# Shaping a minibinder for gamma-interferon-inducible lysosomal thiol reductase

The starting design is a 65-residue minibinder that lays its N-terminal loop and two helices against gamma-interferon-inducible lysosomal thiol reductase from Elasmobranchii.

Target sequence: MKLHVELTIVLFLWAVMGRCITAETRLRSPVQLSLFYETLCPDCRNFMNNELCPTWFRLEEAMNILLIPFGNAKEIQDGQNWQFHCQHGEGECQGNIIQACMIHYLKNATSYMPVICCMESASSPLTDAQSCLQVHAPTVLWDTIISCVNGSKGNELMHQNAQMTNELEPPHNYVPWILINGEHSEELQYHAENDLFSLVCNTYIGGGICDLSEDI

Starting binder: RDPAPAYPTAEDVWGLFLVYIDTHGEDMTGDELLESFIALVRENYPDADLDPDALEARYWEWAAQ

This is the structural model for those sequences.
């Protein structure tokens, strides 16, 4: 008698627990946006300035961001270090490393997105990197970023970004390369580049911030 | 959009070689640079647009400037 009642309660709790977990995960899951890019590419900068940055600041509660600066760069292992060749020259390699270091030390998109958006909207992303950091994330010192860029940490971070870029399935054919919830398609890419706000809100099933303003 | 070729192009290979020369140029002869770099490219990028004779010709022309 007691064992049957306990087993029935456990099975019921498992069924209820499974339904609740599934429902809550689906209703509260932010849209994952992964951007594979390079820092001096005009189309990457245009996507960030016209679509990603404005959308992020309106919809950050509905989005998780993964930024991977490397793009169409190439790497070669040279002893214990990696050497990089970047499509838009050495300045792009430096910009990629700077942003990889900023992402690493600022930790969260709430902190690093204002800095990176500042850099990509500037006329000279490299020369404005220090001022963008100081204005938008003053608790992280520029010297911390530069030590990363010039040291083994920046080299390691760039190699990690190279690995993530080279492991893309399917391989990227261009930059900017955009994944929505881990998926790339020409349809998703076109929508992200032309109306990222609507793409995010149509993908996000959580209500609230994605409700039309006219409904309020 | 900036296209991404499926394999490193001849210009990608040249760009990597310039970085390699900058790192090793004081410690290696031109022949050593070419031989060791070609081996690295073949190991890391078996499908790269690598023509050893063209790379060598380009290197000696560049080095003469």
């Amino acid at each position: 008698m007691k064992l049957h009642v306990e087993l029935t309660i456990v099975l019921f709790l498992w069924a209820v627990m499974g339904r609740c977990i599934t429902a809550e995960t689906r209703l509260r899951s932010p849209v994952q946006l992964s951007l594979f890019y390079e820092t001096l590419c005009p189309d990457c900068r245009n996507f960030m300035n016209n679509e990603l940055c404005p959308t992020w600041f309106r919809l950050e509660e509905a989005m998780n961001i993964l930024l991977i600066p490397f793009g169409n760069a190439k790497e070669i292992q040279d002893g214990q270090n990696w050497q990089f060749h970047c499509q838009h020259g050495e300045g792009e390699c430096q910009g990629n490393i700077i942003q990889a270091c900023m992402i690493h030390y600022l930790k969260n998109a709430t902190s690093y997105m204002p800095v990176i958006c500042c850099m990509e909207s500037a006329s000279s992303p490299l020369t404005d990197a220090q001022s963008c950091l100081q204005v938008h994330a003053p608790t992280v010192l520029w010297d911390t970023i530069i030590s990363c860029v010039n040291g083994s940490k920046g080299n390691e971070l760039m190699h990690q970004n190279a690995q993530m870029t080279n492991e893309l399935e399917p391989p990227h054919n261009y930059v900017p390369w955009i994944l929505i919830n881990g998926e790339h398609s020409e349809e998703l890419q076109y929508h992200a580049e032309n109306d990222l706000f609507s793409l995010v809100c149509n993908t996000y099933i959580g209500g609230g911030i994605c409700d039309l303003s006219e409904d309020i | 959009r900036d296209p991404a070729p499926a394999y490193p192009t001849a210009e990608d290979v040249w760009g990597l070689f310039l970085v390699y020369i900058d790192t090793h140029g004081e410690d290696m002869t031109g022949d050593e640079l070419l031989e060791s770099f070609i081996a690295l490219v073949r190991e890391n990028y078996p499908d790269a647009d690598l023509d050893p004779d063209a790379l060598e010709a380009r290197y000696w022309e560049w080095a003469a400037q």

The binder's loop forms backbone hydrogen bonds with target Asn173 and Val175, while its helices rest on the target strands spanning Lys74 to His85. All structures and outcomes here are computed, and none has been confirmed by experiment. Each change is made to the binder, working from the best design so far.

## 1. Arg1Glu/Glu11Lys

Binder Arg1 forms salt bridges with target Glu186 and Glu193, while binder Glu11 only grazes target His85. Is swapping both charges likely to strengthen binding?

Result: No, it probably weakens it greatly. No reliable binding position emerges. Glu1 may be repelled by the target's glutamates, though the two changes cannot be separated.

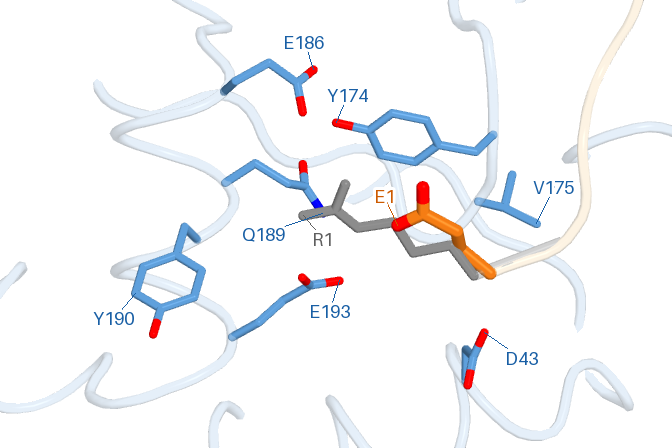
Arg1Glu, with the old side chain gray, the new one orange and target residues, including Glu186 and Glu193, blue. Throughout, dashed lines are the polar contacts of just the one model drawn; some don't hold up in repeat predictions, and the text doesn't count them.

## 2. Leu16Arg

Leu16, in the binder's first helix, lies against target Lys74, Glu75, Ile76 and His85. Is predicted binding better after Leu16Arg, or not?

Result: Not better, and in fact far worse. The binder's placement becomes uncertain. A long, charged side chain probably fits poorly between hydrophobic Ile76 and positive Lys74.

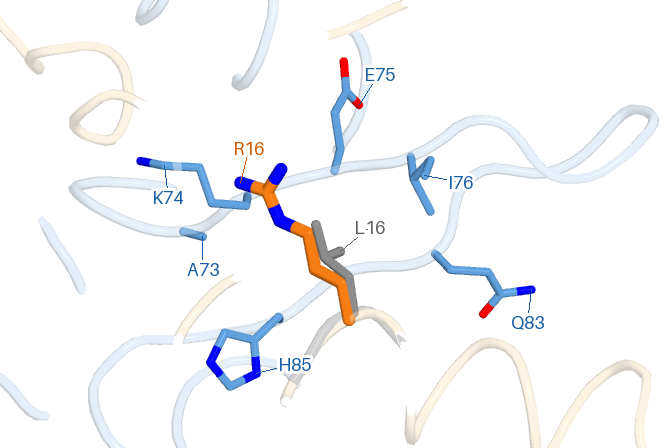
Leu16Arg, overlaid on the earlier pose, near target Lys74, Ile76 and His85.

## 3. Pro8Gln

Pro8, in the binder's loop, rests on target Lys74. Is Pro8Gln predicted to improve on the best design so far?

Result: No, it is a large step backward. No convincing complex forms. Proline's ring may both stiffen the loop and cover the lysine's hydrocarbon stem.

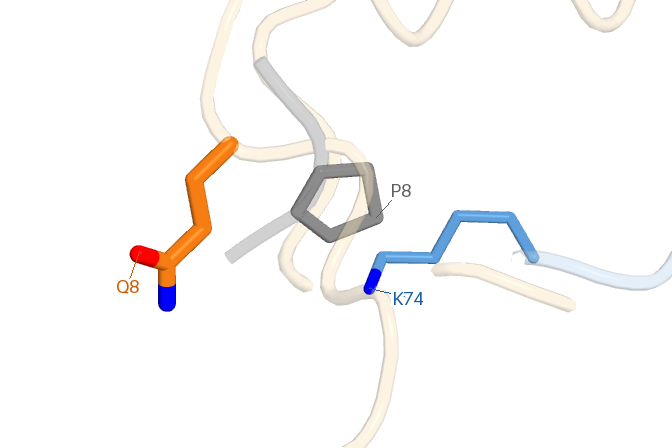
Pro8Gln, overlaid on the earlier pose, beside target Lys74.

## 4. Gly15Ser/Leu16Ile

Binder Gly15 skims target His85, and its neighbor Leu16 sits on the target strands. Is the Gly15Ser/Leu16Ile design expected to bind more tightly?

Result: No, predicted binding is much weaker, with no dependable pose. Serine's added bulk or isoleucine's branching near the backbone could spoil a close fit.

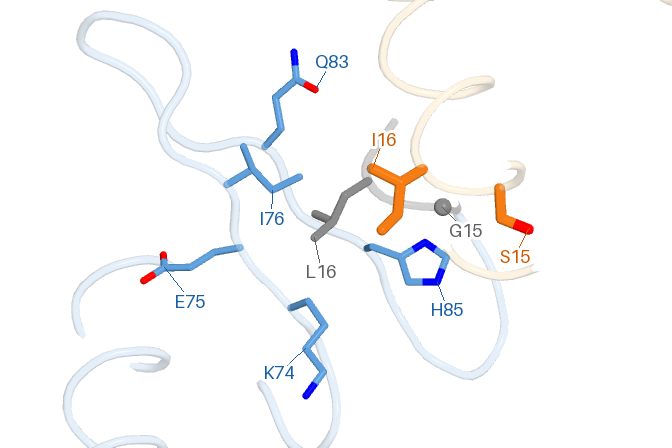
Gly15Ser/Leu16Ile near target Lys74, Ile76 and His85.

## 5. Pro5Ser

Pro5, in the binder's loop, makes no lasting contact with the target. Is Pro5Ser likely to strengthen binding?

Result: Yes, likely, and the change is kept. Ser5 gains a backbone hydrogen bond with target Lys74, and binder Asp12 now leans on target His85. Replacing proline frees a backbone NH and relaxes the loop, which may allow the new bond.

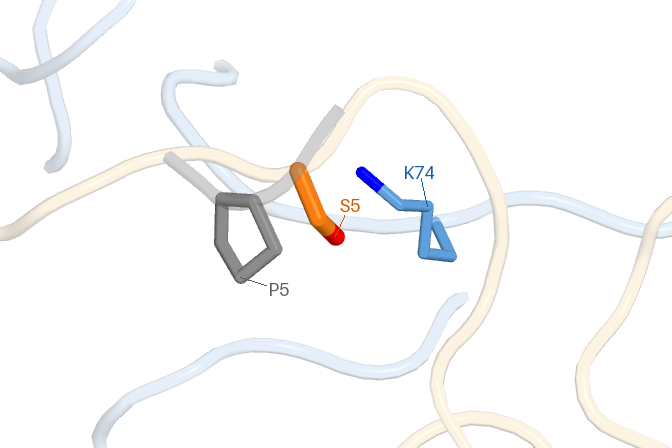
Pro5Ser beside target Lys74.

## 6. Arg1Leu

Besides pairing with target Glu186 and Glu193, binder Arg1 lies against target Tyr174 and makes a backbone hydrogen bond to target Asp43. Is modelled binding better after Arg1Leu, or not?

Result: No, it is worse. Leu1 retains the Asp43 and Tyr174 contacts but loses the salt bridges, suggesting that the positive charge itself matters.

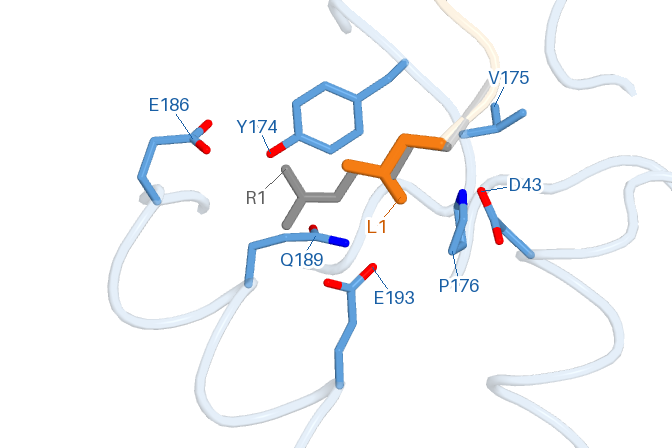
Arg1Leu among target Asp43, Tyr174, Glu186 and Glu193.

## 7. Ser36Thr

Ser36, in the binder's second helix, has no consistent partner on the target. Is Ser36Thr predicted to be an improvement?

Result: No, it is roughly equal, so serine stays. Thr36 finds no partner either, probably leaving its extra methyl group nothing to contribute.

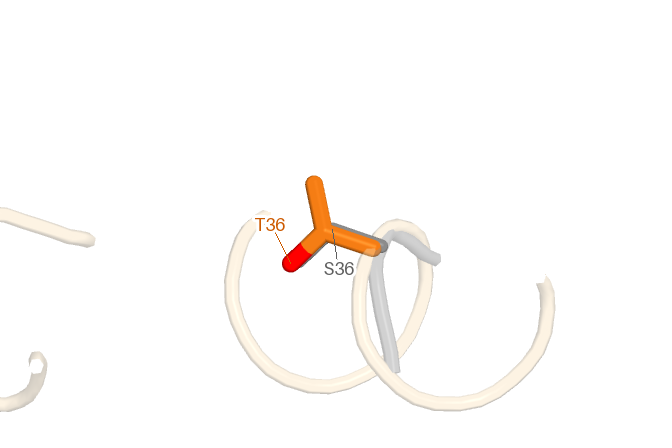
Ser36Thr, with no target residue near enough to show.

## 8. His24Arg

His24, in the binder's first helix, touches and hydrogen-bonds to target Asp78. Is the His24Arg design expected to bind more tightly?

Result: No, predicted binding is essentially unchanged, and histidine stays. Arg24 forms a salt bridge with Asp78, apparently trading one useful polar contact for another. Elsewhere, binder Asp12 now hydrogen-bonds to target His85, and binder Leu40 and Val41 reach target Asp78 and Ile76, respectively.

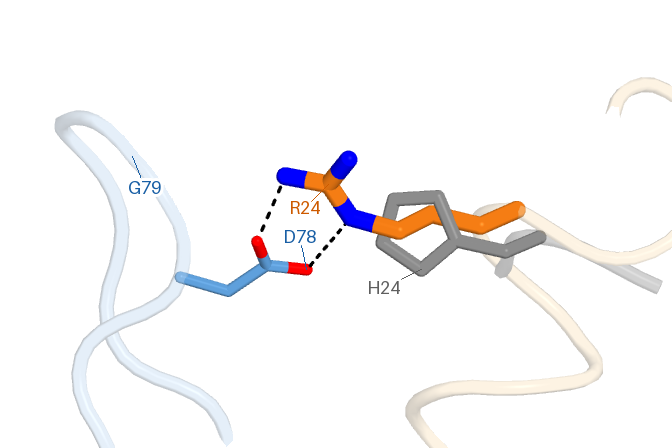
His24Arg beside target Asp78 and Gly79.

## 9. Met28Leu

Met28, in the loop between the binder's first two helices, has no regular contact with the target. Is Met28Leu likely to strengthen binding?

Result: Yes, likely, and it is carried forward. Leu28 also stays off the target, while binder Asp12, Leu40 and Val41 gain the same contacts as in design 8. Those brought no net benefit there, so contacts alone do not explain this gain.

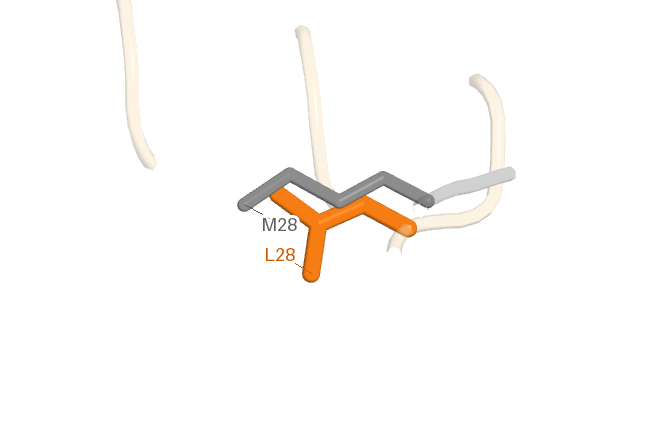
Met28Leu, with no target residue close enough to draw.

## 10. Arg1Asp/Tyr7Arg

Binder Arg1 now contacts target Asp43 and Tyr174 and pairs with target Glu193, while binder Tyr7 just brushes target Lys74. Is predicted binding better after both changes, or not?

Result: No, it is far worse. Asp1 holds none of arginine's contacts, Arg7 still only brushes Lys74, and binder Asp12 loses its hydrogen bond to target His85. Repulsion between Asp1 and the acidic patch would fit designs 1 and 6, but Arg7 may contribute.

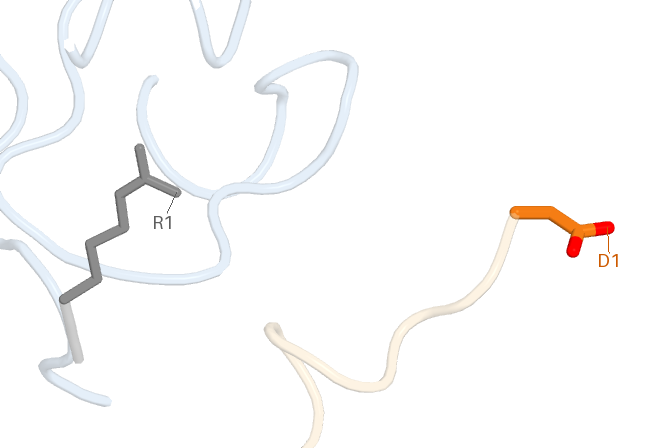
Arg1Asp, with the old binder overlaid on the new pose and no target residue near enough to show.

## 11. Ser36Thr

Binder Ser36 still lacks a steady target contact. With Leu28 now present, is Ser36Thr predicted to improve on the best design so far?

Result: No, the two are about level, and the change is dropped. Thr36 again appears to lie outside the interface.

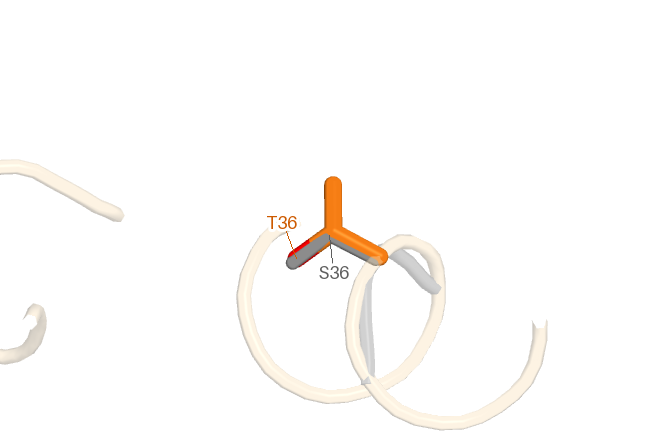
Ser36Thr, with no target residue within drawing range.

## 12. Asp12Gln/Leu40Asn

Binder Asp12 lies against target Lys74 and hydrogen-bonds to target His85. Binder Leu40 covers target Ile76, Gln77 and Asp78. Is the Asp12Gln/Leu40Asn design expected to bind more tightly?

Result: No, predicted binding is much weaker, and the binder cannot be placed reliably. The cause could be losing a negative charge beside Lys74, losing hydrophobic cover over Ile76, or both.

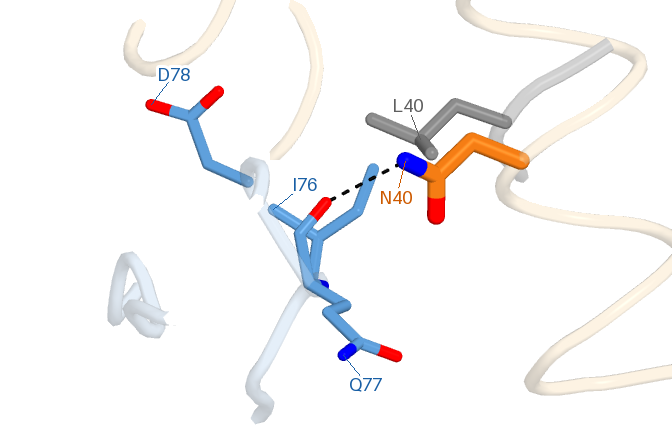
Leu40Asn near target Ile76, Gln77 and Asp78.

## 13. Asn44Gln

Asn44, in the binder's second helix, touches target Ile76 and hydrogen-bonds to the backbone of target Gln77. Is Asn44Gln likely to strengthen binding?

Result: No, it probably weakens it sharply. No trustworthy pose emerges, so contacts cannot show why lengthening this amide side chain by one carbon costs so much here.

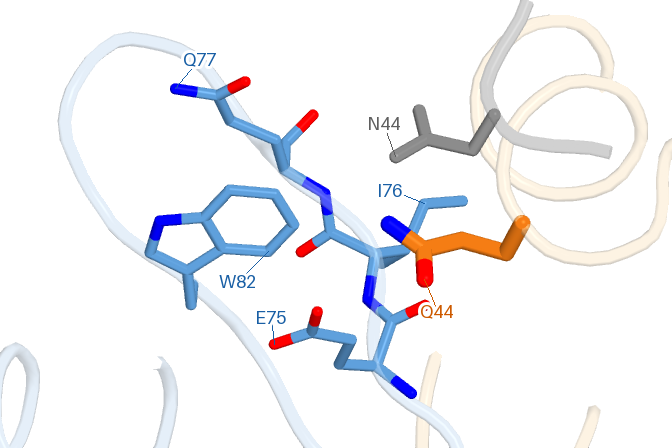
Asn44Gln, overlaid on the earlier pose, near target Ile76, Gln77 and Trp82.

## 14. Glu43Ala

Glu43, also in the binder's second helix, makes no persistent target contact. Is computed binding better after Glu43Ala, or not?

Result: Not better, just about unchanged, so glutamate stays. Ala43 does not engage the target either, suggesting this charge matters little to the interface.

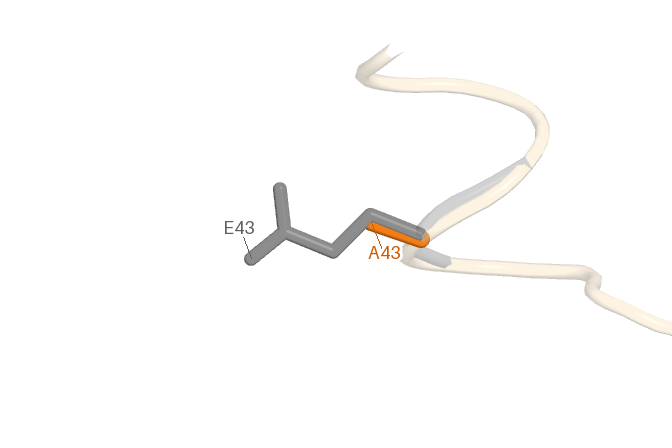
Glu43Ala, with no target residue close enough to appear.

## 15. Pro3Gln/Asn44Gln

Binder Pro3 makes backbone hydrogen bonds with target Asn72 and Gln87, and binder Asn44 contacts target Ile76 and Gln77. Is placing glutamine at both positions predicted to be an improvement?

Result: Yes, an improvement, and both changes are kept. Gln3 preserves the backbone bonds. Gln44 still bonds to Gln77's backbone and now rests on that residue instead of Ile76, which binder Val41 also leaves.

Only Pro3Gln separates this design from design 13, so it makes the difference when Gln44 is present, though it is untested alone. The contacts do not reveal why.

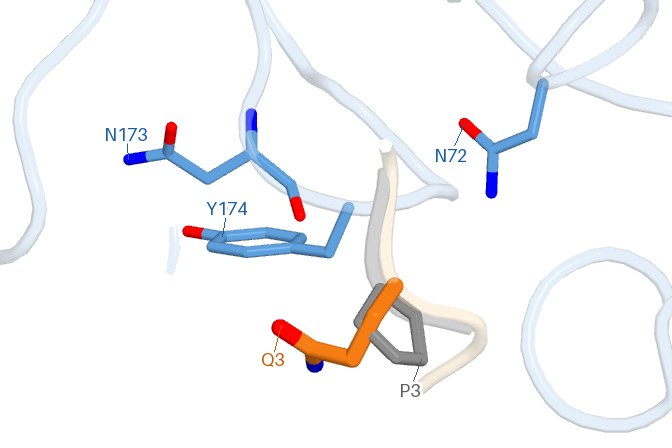
Pro3Gln near target Asn72, Asn173 and Tyr174.

## 16. Pro8Thr

Binder Pro8 still sits against target Lys74. Is the Pro8Thr design expected to bind more tightly than the best design so far?

Result: No, predicted binding is weaker. Thr8 scarcely reaches Lys74. Helix contacts shift too, with binder Asp12 losing its bond to target His85 and binder Leu40 leaving target Ile76. As in design 3, a polar side chain seems a poor substitute for the rigid ring.

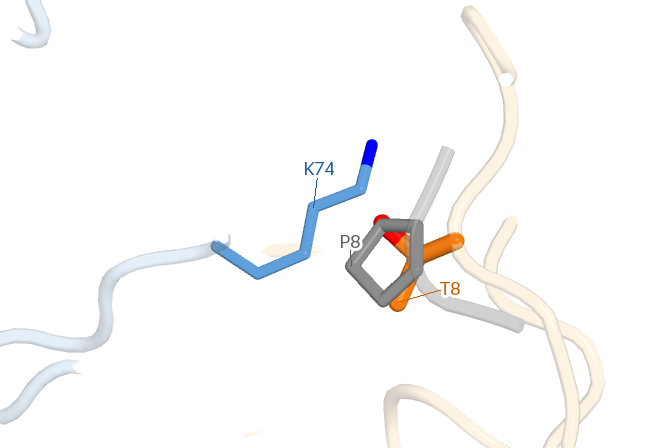
Pro8Thr beside target Lys74.

## The best design and what this target wants

The best design overall carries Pro3Gln/Pro5Ser/Met28Leu/Asn44Gln. It is predicted to bind far better than the start, with a confidently modelled interface.

Final binder: RDQASAYPTAEDVWGLFLVYIDTHGEDLTGDELLESFIALVREQYPDADLDPDALEARYWEWAAQ

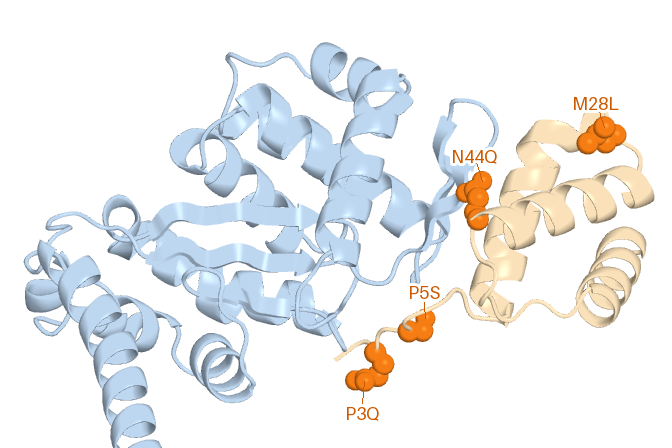
The whole final complex, with the target pale blue, the binder pale orange and side chains that differ from the start as orange spheres.

In the binder's loop, the predictions favor a positive side chain at position 1, facing target Glu186 and Glu193, and proline at 8, against target Lys74. Binder positions 2 to 5 supply backbone hydrogen bonds, with serine preferred to proline at 5.

On the helices, they favor keeping hydrophobic Leu16 and Leu40 over target Ile76, and acidic Asp12 beside target Lys74 and His85, although binder positions 12 and 40 are only tested together. Histidine or arginine at 24 suits target Asp78. Away from the interface, leucine is favored over methionine at 28, while the changes tried at 36 and 43 make little difference.

The predictions argue against leucine or, probably, an acid at position 1, a polar replacement at 8, arginine at 16, and the Gly15Ser/Leu16Ile pair. They favor glutamine at 44 only alongside glutamine at 3.